Substitutions in a nanobody against a Fulvivirga thioesterase

Our target is a thioesterase from Fulvivirga, possibly one domain of it: MKQFITRFEVKWSDVDPNMHLRHTVYLDYADQARIRFFDRNGLAFRRLQELGVGPIIFGTQTNYLREIMLTEKLSMDCHLVELSPDGRKWHIRHNVYKEDGTLAAELNYRGAWLDLQARKIVAPPEEVTRVMNLMGKESIEI

Our starting nanobody, numbered sequentially rather than by an antibody scheme: DVQLQESGGGLVQAGGSLRLSCAASGSADEIIIMGWWRQAPGKEREFVARIMGGVDILLADSVKGRFTISIDSAENTLALQMNRLKPEDTAVYYCFANNGGQYWGQGTQVTVSS

The predicted pose of the binder on its target:
């Protein structure tokens, strides 16, 4: 199985005056990467609404290791670091790579699944847990 | 932790070929990127080639058409086939891997005589 990777091209609106990717834009890219992963695996926004659950983020932690410049292309992975036994709490990591494969940043997201009606943290349906466990655990295949 | 072991370096005449190998062990299942950098005497380390996600290949312009990179995922072994070698390709070649941590091999010497 192939690993899930999302590609981005840095735009003018994404950089600060020094032509470096702004730290907040990394979070926007990570949100897009997670949304794309869920959509590809049958958990698009509409399906999550039907299931009555949604993700909630409690915290993020980012390490910036190399600067990313205007017009650079970058790649971002999406993988599950930890999932609680009933699937209600999760830790997702995104690694950001420059074109040459140099690690440029690490983004860590800690969160849970929320029952959208009750507004409580819940163990999500098995369908959700199954998709979560697909995240970034595939073997490299040539 | 990932451990990388290079092999296949040596001395070759200009126009010749060499095949480098890099075996990955340890936490190798989580490796997203594998590739090669090289360092000639008195110069900074420079990018040669990498594979991302097992299928996305990038080669430096200076080696396009001469070098081929491949991976055997069953053995977690990276290969660099170097053809039509030039004296300018003389360097220590380092295998690297990234899984959120960046890992380097100890390097293997490639010497191309004119």
């Amino acid at each position: 199985m192939k690993q899930f990777i999302t590609r981005f091209e840095v735009k003018w609106s994404d950089v600060d005056p020094n032509m470096h990717l702004r730290h907040t834009v990394y979070l926007d890219y990570a949100d897009q990467a997670r949304i794309r992963f869920f959509d590809r695996n049958g958990l698009a926004f509409r399906r999550l609404q039907e299931l009555g659950v949604g993700p909630i983020i409690f915290g993020t932690q980012t390490n910036y290791l190399r600067e990313i410049m205007l017009t650079e292309k970058l790649s971002m992975d999406c993988h599950l670091v930890e999932l609680s036994p009933d699937g209600r709490k999760w830790h997702i990591r995104h690694n950001v790579y420059k074109e040459d494969g140099t690690l440029a940043a690490e983004l860590n997201y800690r969160g849970a699944w929320l029952d959208l009606q009750a507004r409580k943290i819940v163990a999500p349906p098995e369908e959700v847990t199954r998709v979560m466990n697909l995240m970034g655990k595939e073997s490299i295949e040539i | 932790d990932v451990q990388l072991q290079e092999s296949g370096g040596g001395l070759v005449q200009a126009g010749g070929s060499l095949r480098l190998s890099c075996a990955a062990s340890g936490s190798a299942d989580e490796i997203i990127i594998m590739g090669w950098w090289r360092q000639a005497p008195g110069k900074e380390r420079e990018f040669v080639a990498r594979i991302m996600g097992g299928v996305d290949i990038l080669l430096a312009d200076s080696v396009k058409g001469r070098f081929t990179i491949s991976i055997d995922s069953a053995e977690n072994t990276l290969a660099l086939q170097m053809n039509r070698l030039k004296p300018e390709d003389t360097a220590v070649y380092y295998c690297f891997a990234n899984n959120g941590g960046q890992y380097w091999g100890q390097g293997t010497q490639v010497t191309v005589s004119s």

The structures and effects I describe are computed, not measured, and real binding may differ.

We begin with I32L, R50K, D56E and N98F together, which I flag as probably looser than the starting design, our incumbent. Originally, binder I32 and N98 rest on target Y97, R50 and N98 hydrogen-bond to the target's backbone, and D56 pairs with target R7. The variant cannot be placed reliably, and we cannot single out a cause.

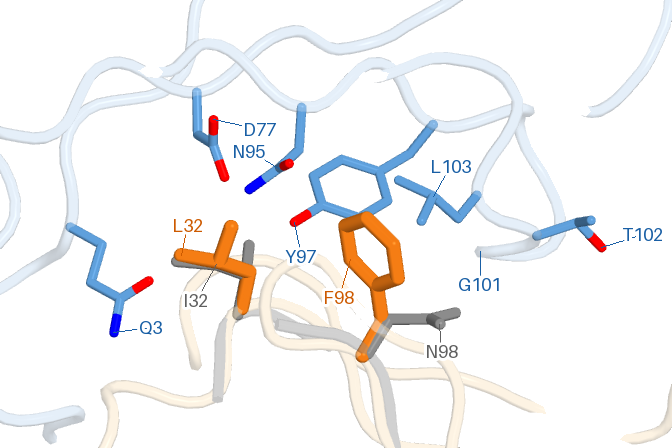
I32L and N98F, laid onto the earlier pose near target Q3, Y97 and G101, with old side chains gray, new ones orange and target residues blue. Dashes in these pictures mark polar contacts in a single prediction; only those that persist from model to model count as bonds in the text.

The predicted binding call for I31L, in CDR1, is a large gain. Either side chain only grazes target Q3, so the local contact doesn't explain it. Elsewhere, binder W37 now packs against target T102, and the backbone of binder G100 hydrogen-bonds to target Y97. Perhaps leucine lets the nanobody settle differently. We carry L31 forward.

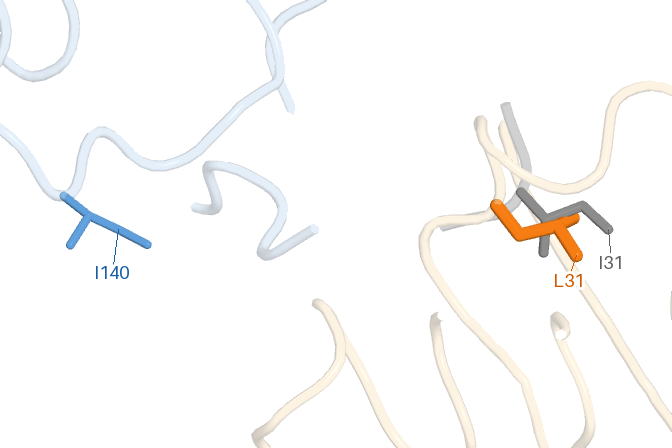
I31L, shown with target I140.

If L58K is tested, it should come out far behind the incumbent. Binder L58, in CDR2, lies against target E99, and with lysine no dependable pose emerges. An opposite charge looks inviting here, but the spot may need nonpolar packing against the glutamate's carbons instead.

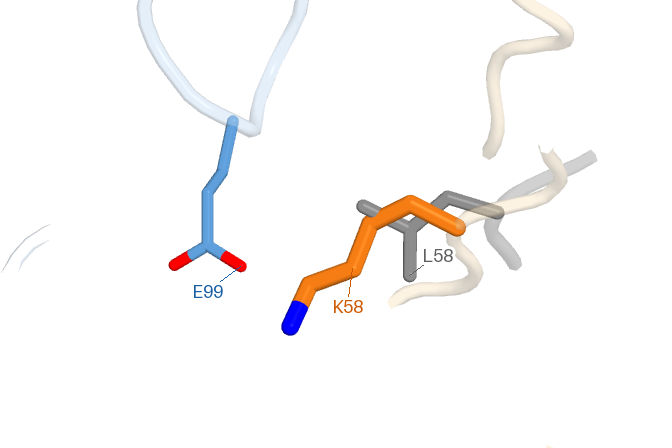
L58K, shown with target E99.

For Q102E, in CDR3, the predicted verdict is improved binding. The binder's glutamine packs against target L103 and hydrogen-bonds to its backbone. Glutamate, nearly the same shape, does both and adds a salt bridge to target R66. That plausibly outweighs losing the hydrogen bond from binder G100 to target Y97. E102 joins the incumbent.

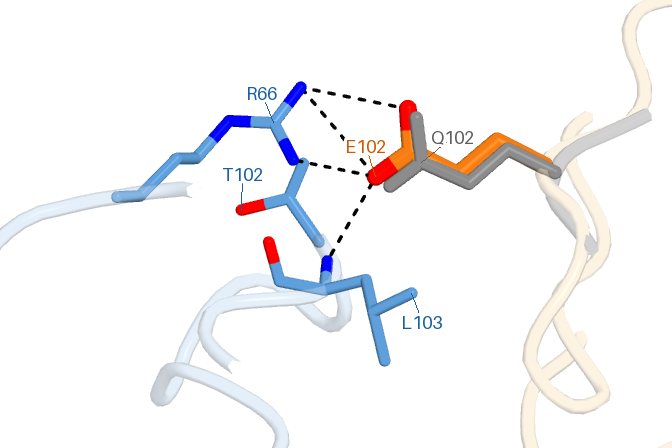
Q102E, shown with target R66, T102 and L103.

I flag N98A as probably looser than the incumbent. Binder N98, in CDR3, packs against target Y97 and hydrogen-bonds to the backbone of target G101. Alanine merely brushes both, presumably because a methyl group offers too little reach and no polar partner.

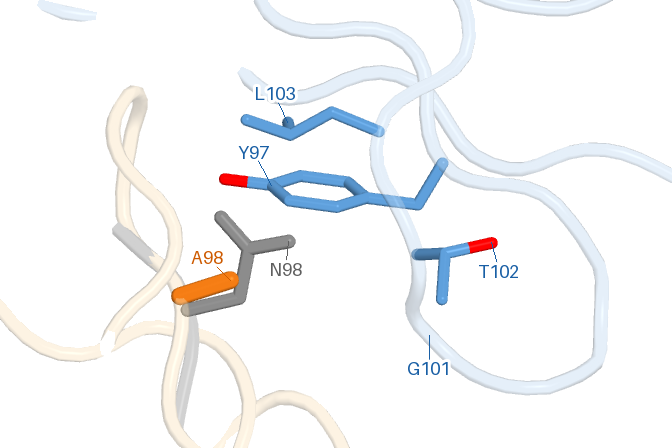
N98A, shown with target Y97 and G101.

The computed call for D29R, R50G, G53K and F96M together is a large loss. The nanobody adopts a different pose, with its R29 near the like charge of target R119 and K53 finding no stable partner. Binder position 50 gives up its hydrogen bond to the backbone of target E99, and position 96 leaves target G101 and T102. Any of these could contribute.

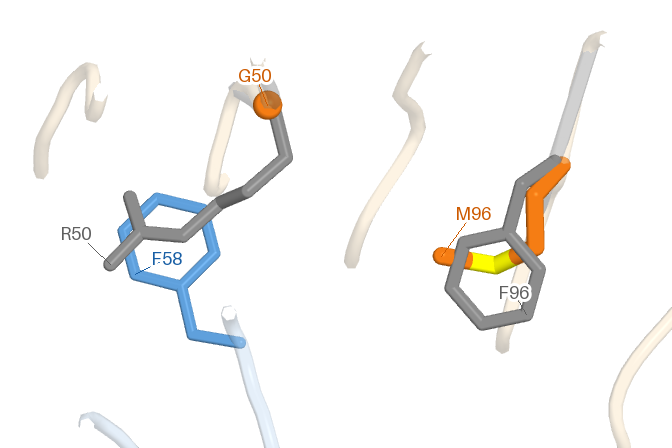
R50G and F96M near target F58, with the old binder laid onto the new pose.

If I32V, I33V, N99G and G101R are tested together, they should come out ahead of the incumbent. In CDR1, V32 keeps target I5 and Y97 while trading Q3 for K2 and D77, and V33 stays on target Y97 and G101. In CDR3, G99 preserves a backbone hydrogen bond to target N95, R101 makes no lasting contact, and E102 now also touches target T102. Smaller side chains may allow closer seating, but the credit belongs to the group, and we keep all four.

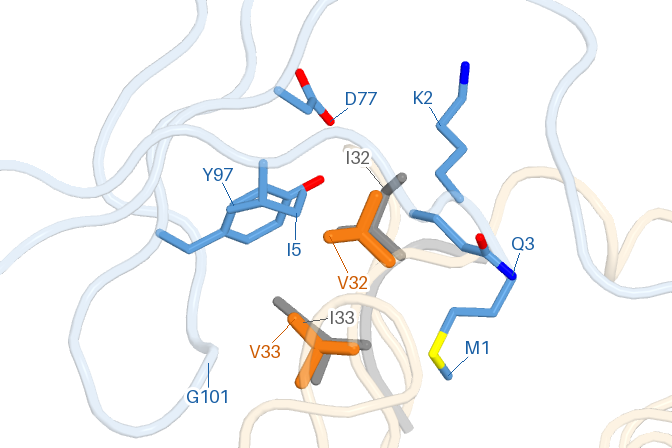
I32V and I33V, shown with target K2, Q3, I5, D77, Y97 and G101.

For L31E, F96W, G100L and E102P together, the predicted verdict is much worsened binding. In the incumbent, L31 makes a backbone hydrogen bond with target K2, F96 covers target G101 and T102, and E102 pairs with target R66. The variant has no trustworthy pose. Proline cannot supply that charge, and tryptophan and leucine add bulk, but we cannot separate their effects.

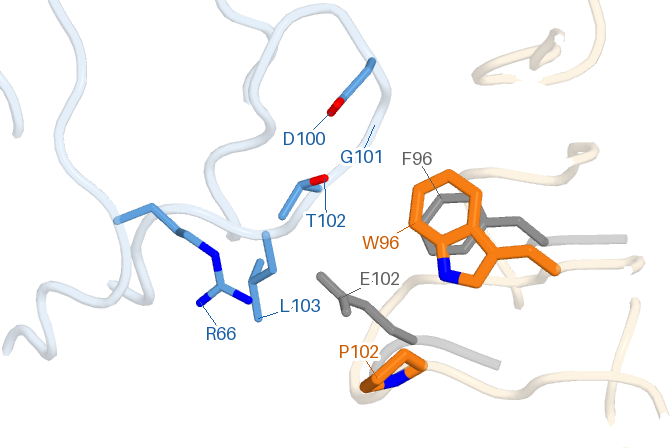
F96W and E102P, shown with target R66, G101, T102 and L103.

I flag G100S as probably far looser than the incumbent. The binder's glycine only skims target N95, Y97, L103 and E106, and serine likewise skims R93, N95 and E106. But nearby binder E102 stops packing against target T102 and L103. I infer that CDR3 needs glycine's compactness or backbone freedom here.

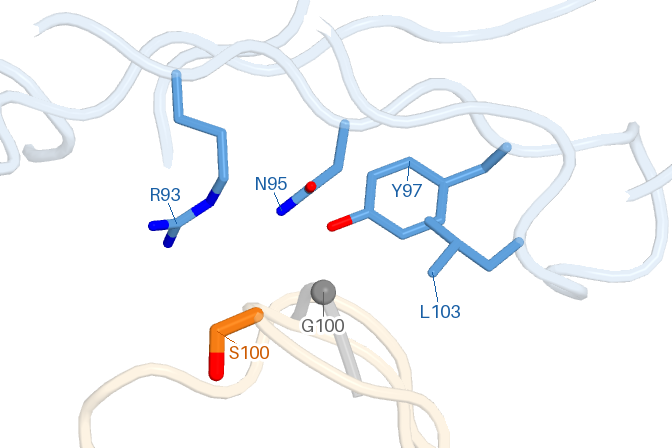
G100S, shown with target R93, N95, Y97 and L103.

The predicted call for V33M, M34Q, G53S and G100N together is a large loss. The pose shifts. Binder M33 retains target Y97 and G101, and S53 remains marginal, but Q34 and framework I71 lose target M1. With N100, binder E102 again lifts off target T102 and L103. That echoes the serine variant, though the other substitutions may share the blame.

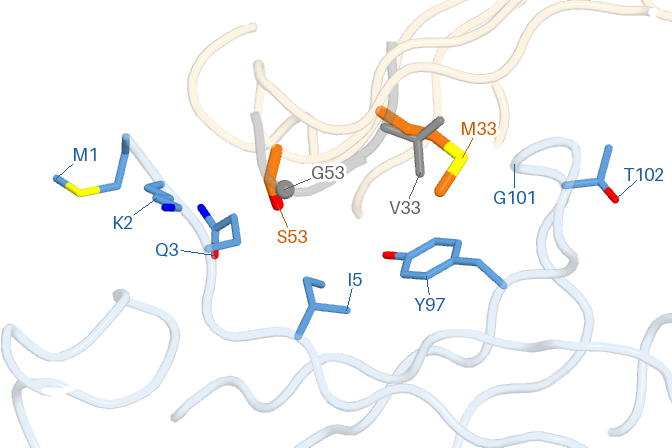
V33M and G53S, shown with target K2, Q3, I5, Y97 and G101.

If G26N, G53L, L58Y and F96M are tested together, they should finish behind the incumbent. Binder N26 stays clear of the target, Y58 keeps target E99, and M96 keeps target G101 but not T102. In a shifted pose, L53 packs against target Q3 and E138 through I140, and CDR1 also reaches that tail. Meanwhile the binder loses its packing on target M1 and V32's on I5, along with the salt bridge to R7. The new contacts apparently don't repay the old.

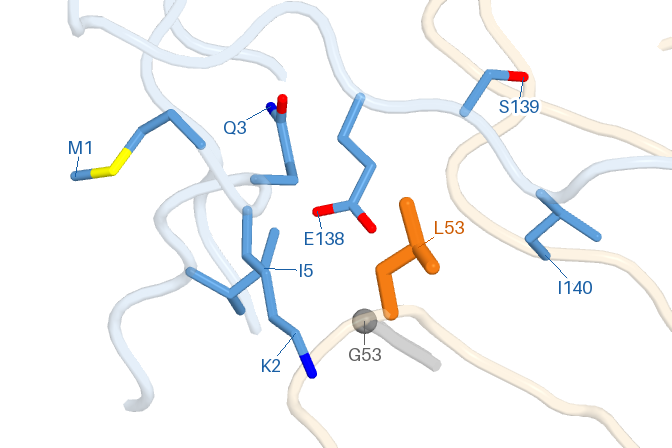
G53L, shown with target Q3, E138, S139 and I140.

For N98L, the computed verdict is much worsened binding. The incumbent's asparagine engages target Y97 and the backbone of G101, while leucine leaves us without a reliable pose. The two are similar in size, so the position probably wants polarity as well as fit.

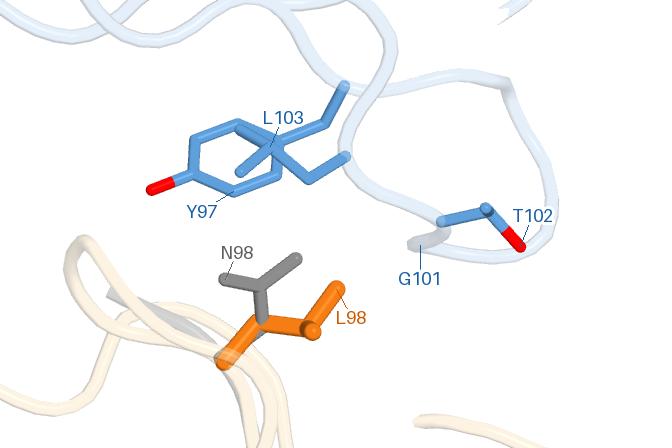
N98L, shown with target Y97 and G101.

I flag V55D as probably indistinguishable from the incumbent. The CDR2 valine has no stable contact, whereas aspartate forms a salt bridge with target K2, and binder D29 gains a backbone hydrogen bond to target Q3. Perhaps the charge pair only repays the cost of shedding water. We keep valine.

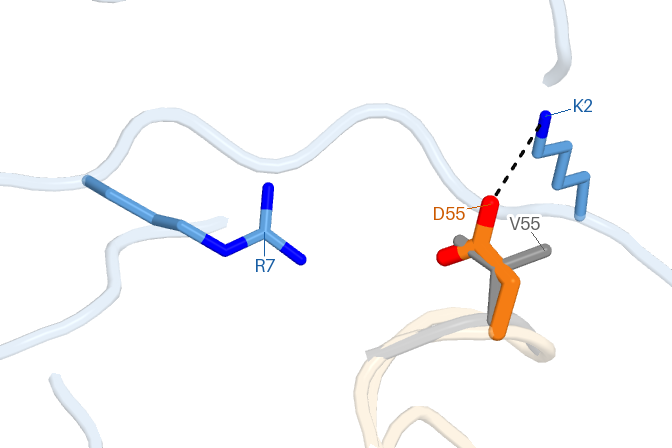
V55D, shown with target K2 and R7.

The predicted call for E30S is no change. The binder's glutamate grazes target K2 and H79, and serine grazes Q3 and H79. This CDR1 side chain seems to contribute little, and E30 stays.

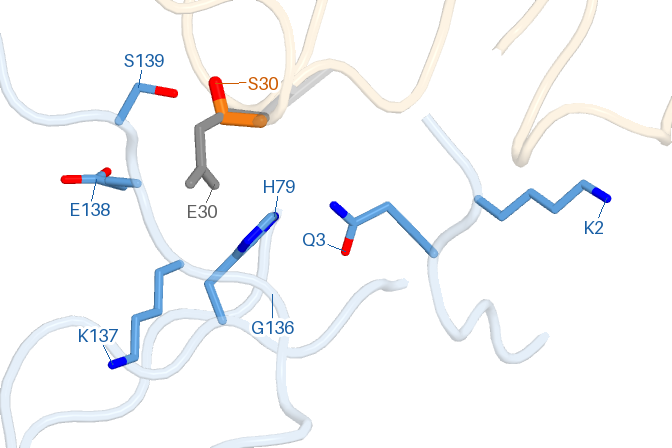
E30S, shown with target K2, Q3 and H79.

If E102D is tested, it should fall behind the incumbent. Aspartate still pairs with target R66, but loses glutamate's packing on target T102 and L103 and its hydrogen bond to the L103 backbone. Binder N98 also loses its hydrogen bond to target G101. So length appears to matter alongside charge.

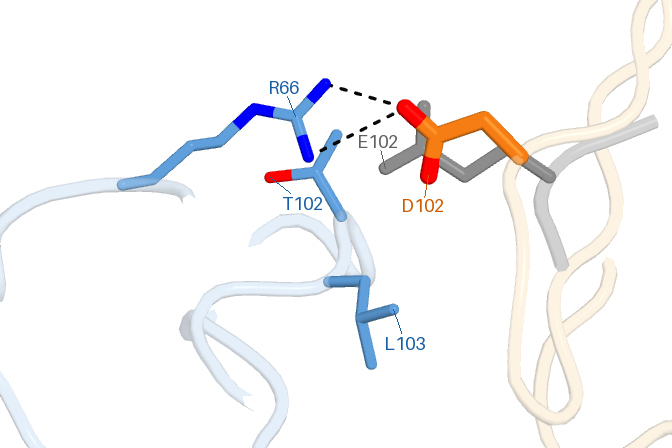
E102D, shown with target R66, T102 and L103.

For G53L, G54I, F96M and G100L together, the predicted verdict is much worsened binding. Binder L53 and L100 pack against target I5 and H79 respectively, where the glycines made only glancing contacts, and G99 gains a backbone hydrogen bond to target Y97. But I54 finds no partner, M96 loses target T102, V33 leaves target Y97, and target M1 is released. Added bulk may disturb the fit, though no substitution is isolated.

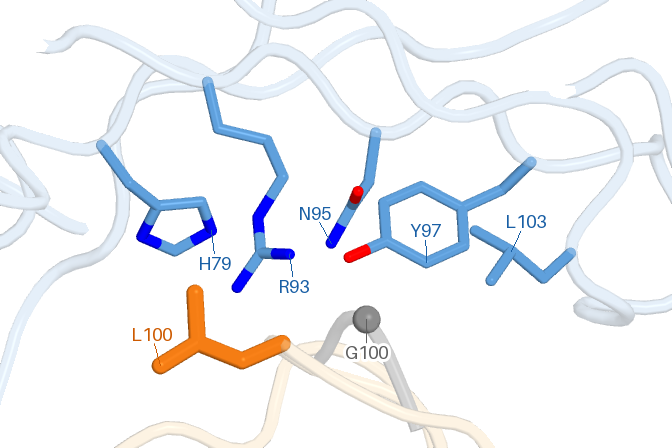
G100L, shown with target H79, N95 and Y97.

I flag E30R, M52I, G53N and N98S together as probably level with the incumbent. In a shifted pose, binder R30 hydrogen-bonds to target H79, and N53 packs against target K2 and Q3, bonding to the latter's backbone. In exchange, I52 loses methionine's packing on target S75 and Y97, and S98 keeps Y97 without the hydrogen bond to target G101. Contacts with target M1 and N95 also go. Gains and losses seem to cancel, and the incumbent stays.

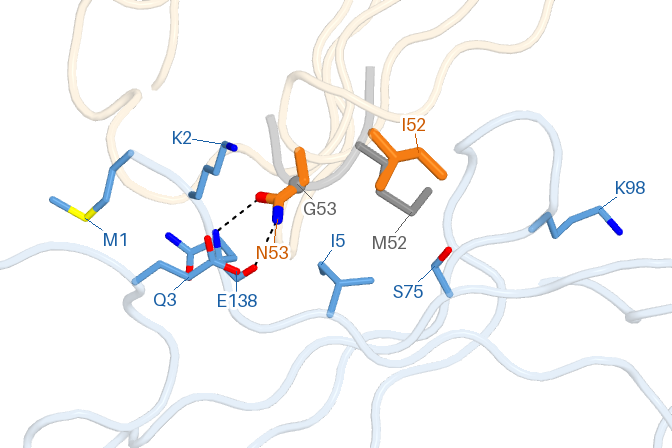
G53N and M52I, shown with target K2, Q3, I5 and S75.

The computed call for D29K is no change. The binder's aspartate only brushes target M1 and K2, while lysine makes a backbone-to-backbone hydrogen bond with target S139, which needs no particular charge. Binder M34 trades target M1 for I142, and I71 loses M1. It looks like an even exchange, so D29 stays.

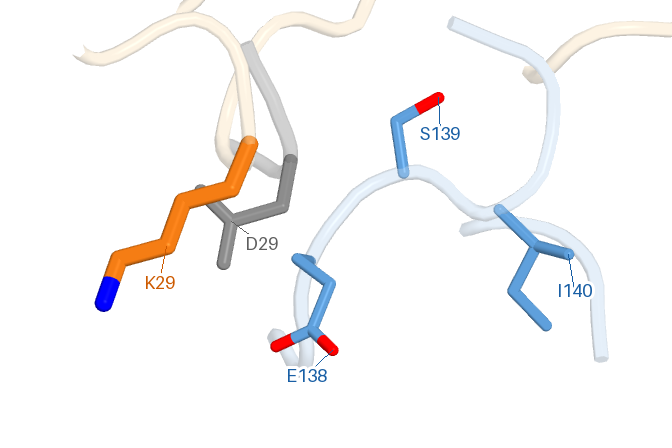
D29K, shown with target E138, S139 and I140.

Our best design therefore carries I31L, I32V, I33V, N99G, G101R and Q102E. It has a confidently modelled interface and is predicted to bind far better than the start.

Here is its sequence: DVQLQESGGGLVQAGGSLRLSCAASGSADELVVMGWWRQAPGKEREFVARIMGGVDILLADSVKGRFTISIDSAENTLALQMNRLKPEDTAVYYCFANGGREYWGQGTQVTVSS

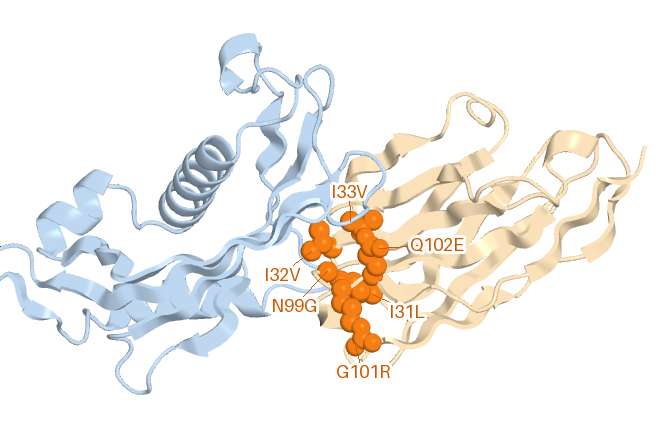
The whole final complex, with the target pale blue, the binder pale orange and side chains that differ from the start as orange spheres.

So what does this target want? The predictions favor a binder that covers target Y97 and the loop from E99 to L103. Nonpolar side chains do much of that work: binder V32, V33 and M52 on Y97, W37 and F47 on target D100, L58 on target E99, and F96 on target G101 and T102. Leucine is strongly favored over isoleucine at binder position 31, seemingly indirectly.

In CDR3, the predictions favor a compact polar residue at 98, with asparagine the best supported, glycine at 100, and glutamate at 102, long enough to touch target L103 while pairing with R66. Binder R50 bonds to the backbone of target E99 and D56 pairs with target R7, although neither is tested alone.

They argue against lysine at binder position 58, alanine or leucine at 98, any side chain tried at 100, and a shorter acid at 102. Changing the charge at 29, 30 or 55 brings no expected benefit, even when it creates a salt bridge.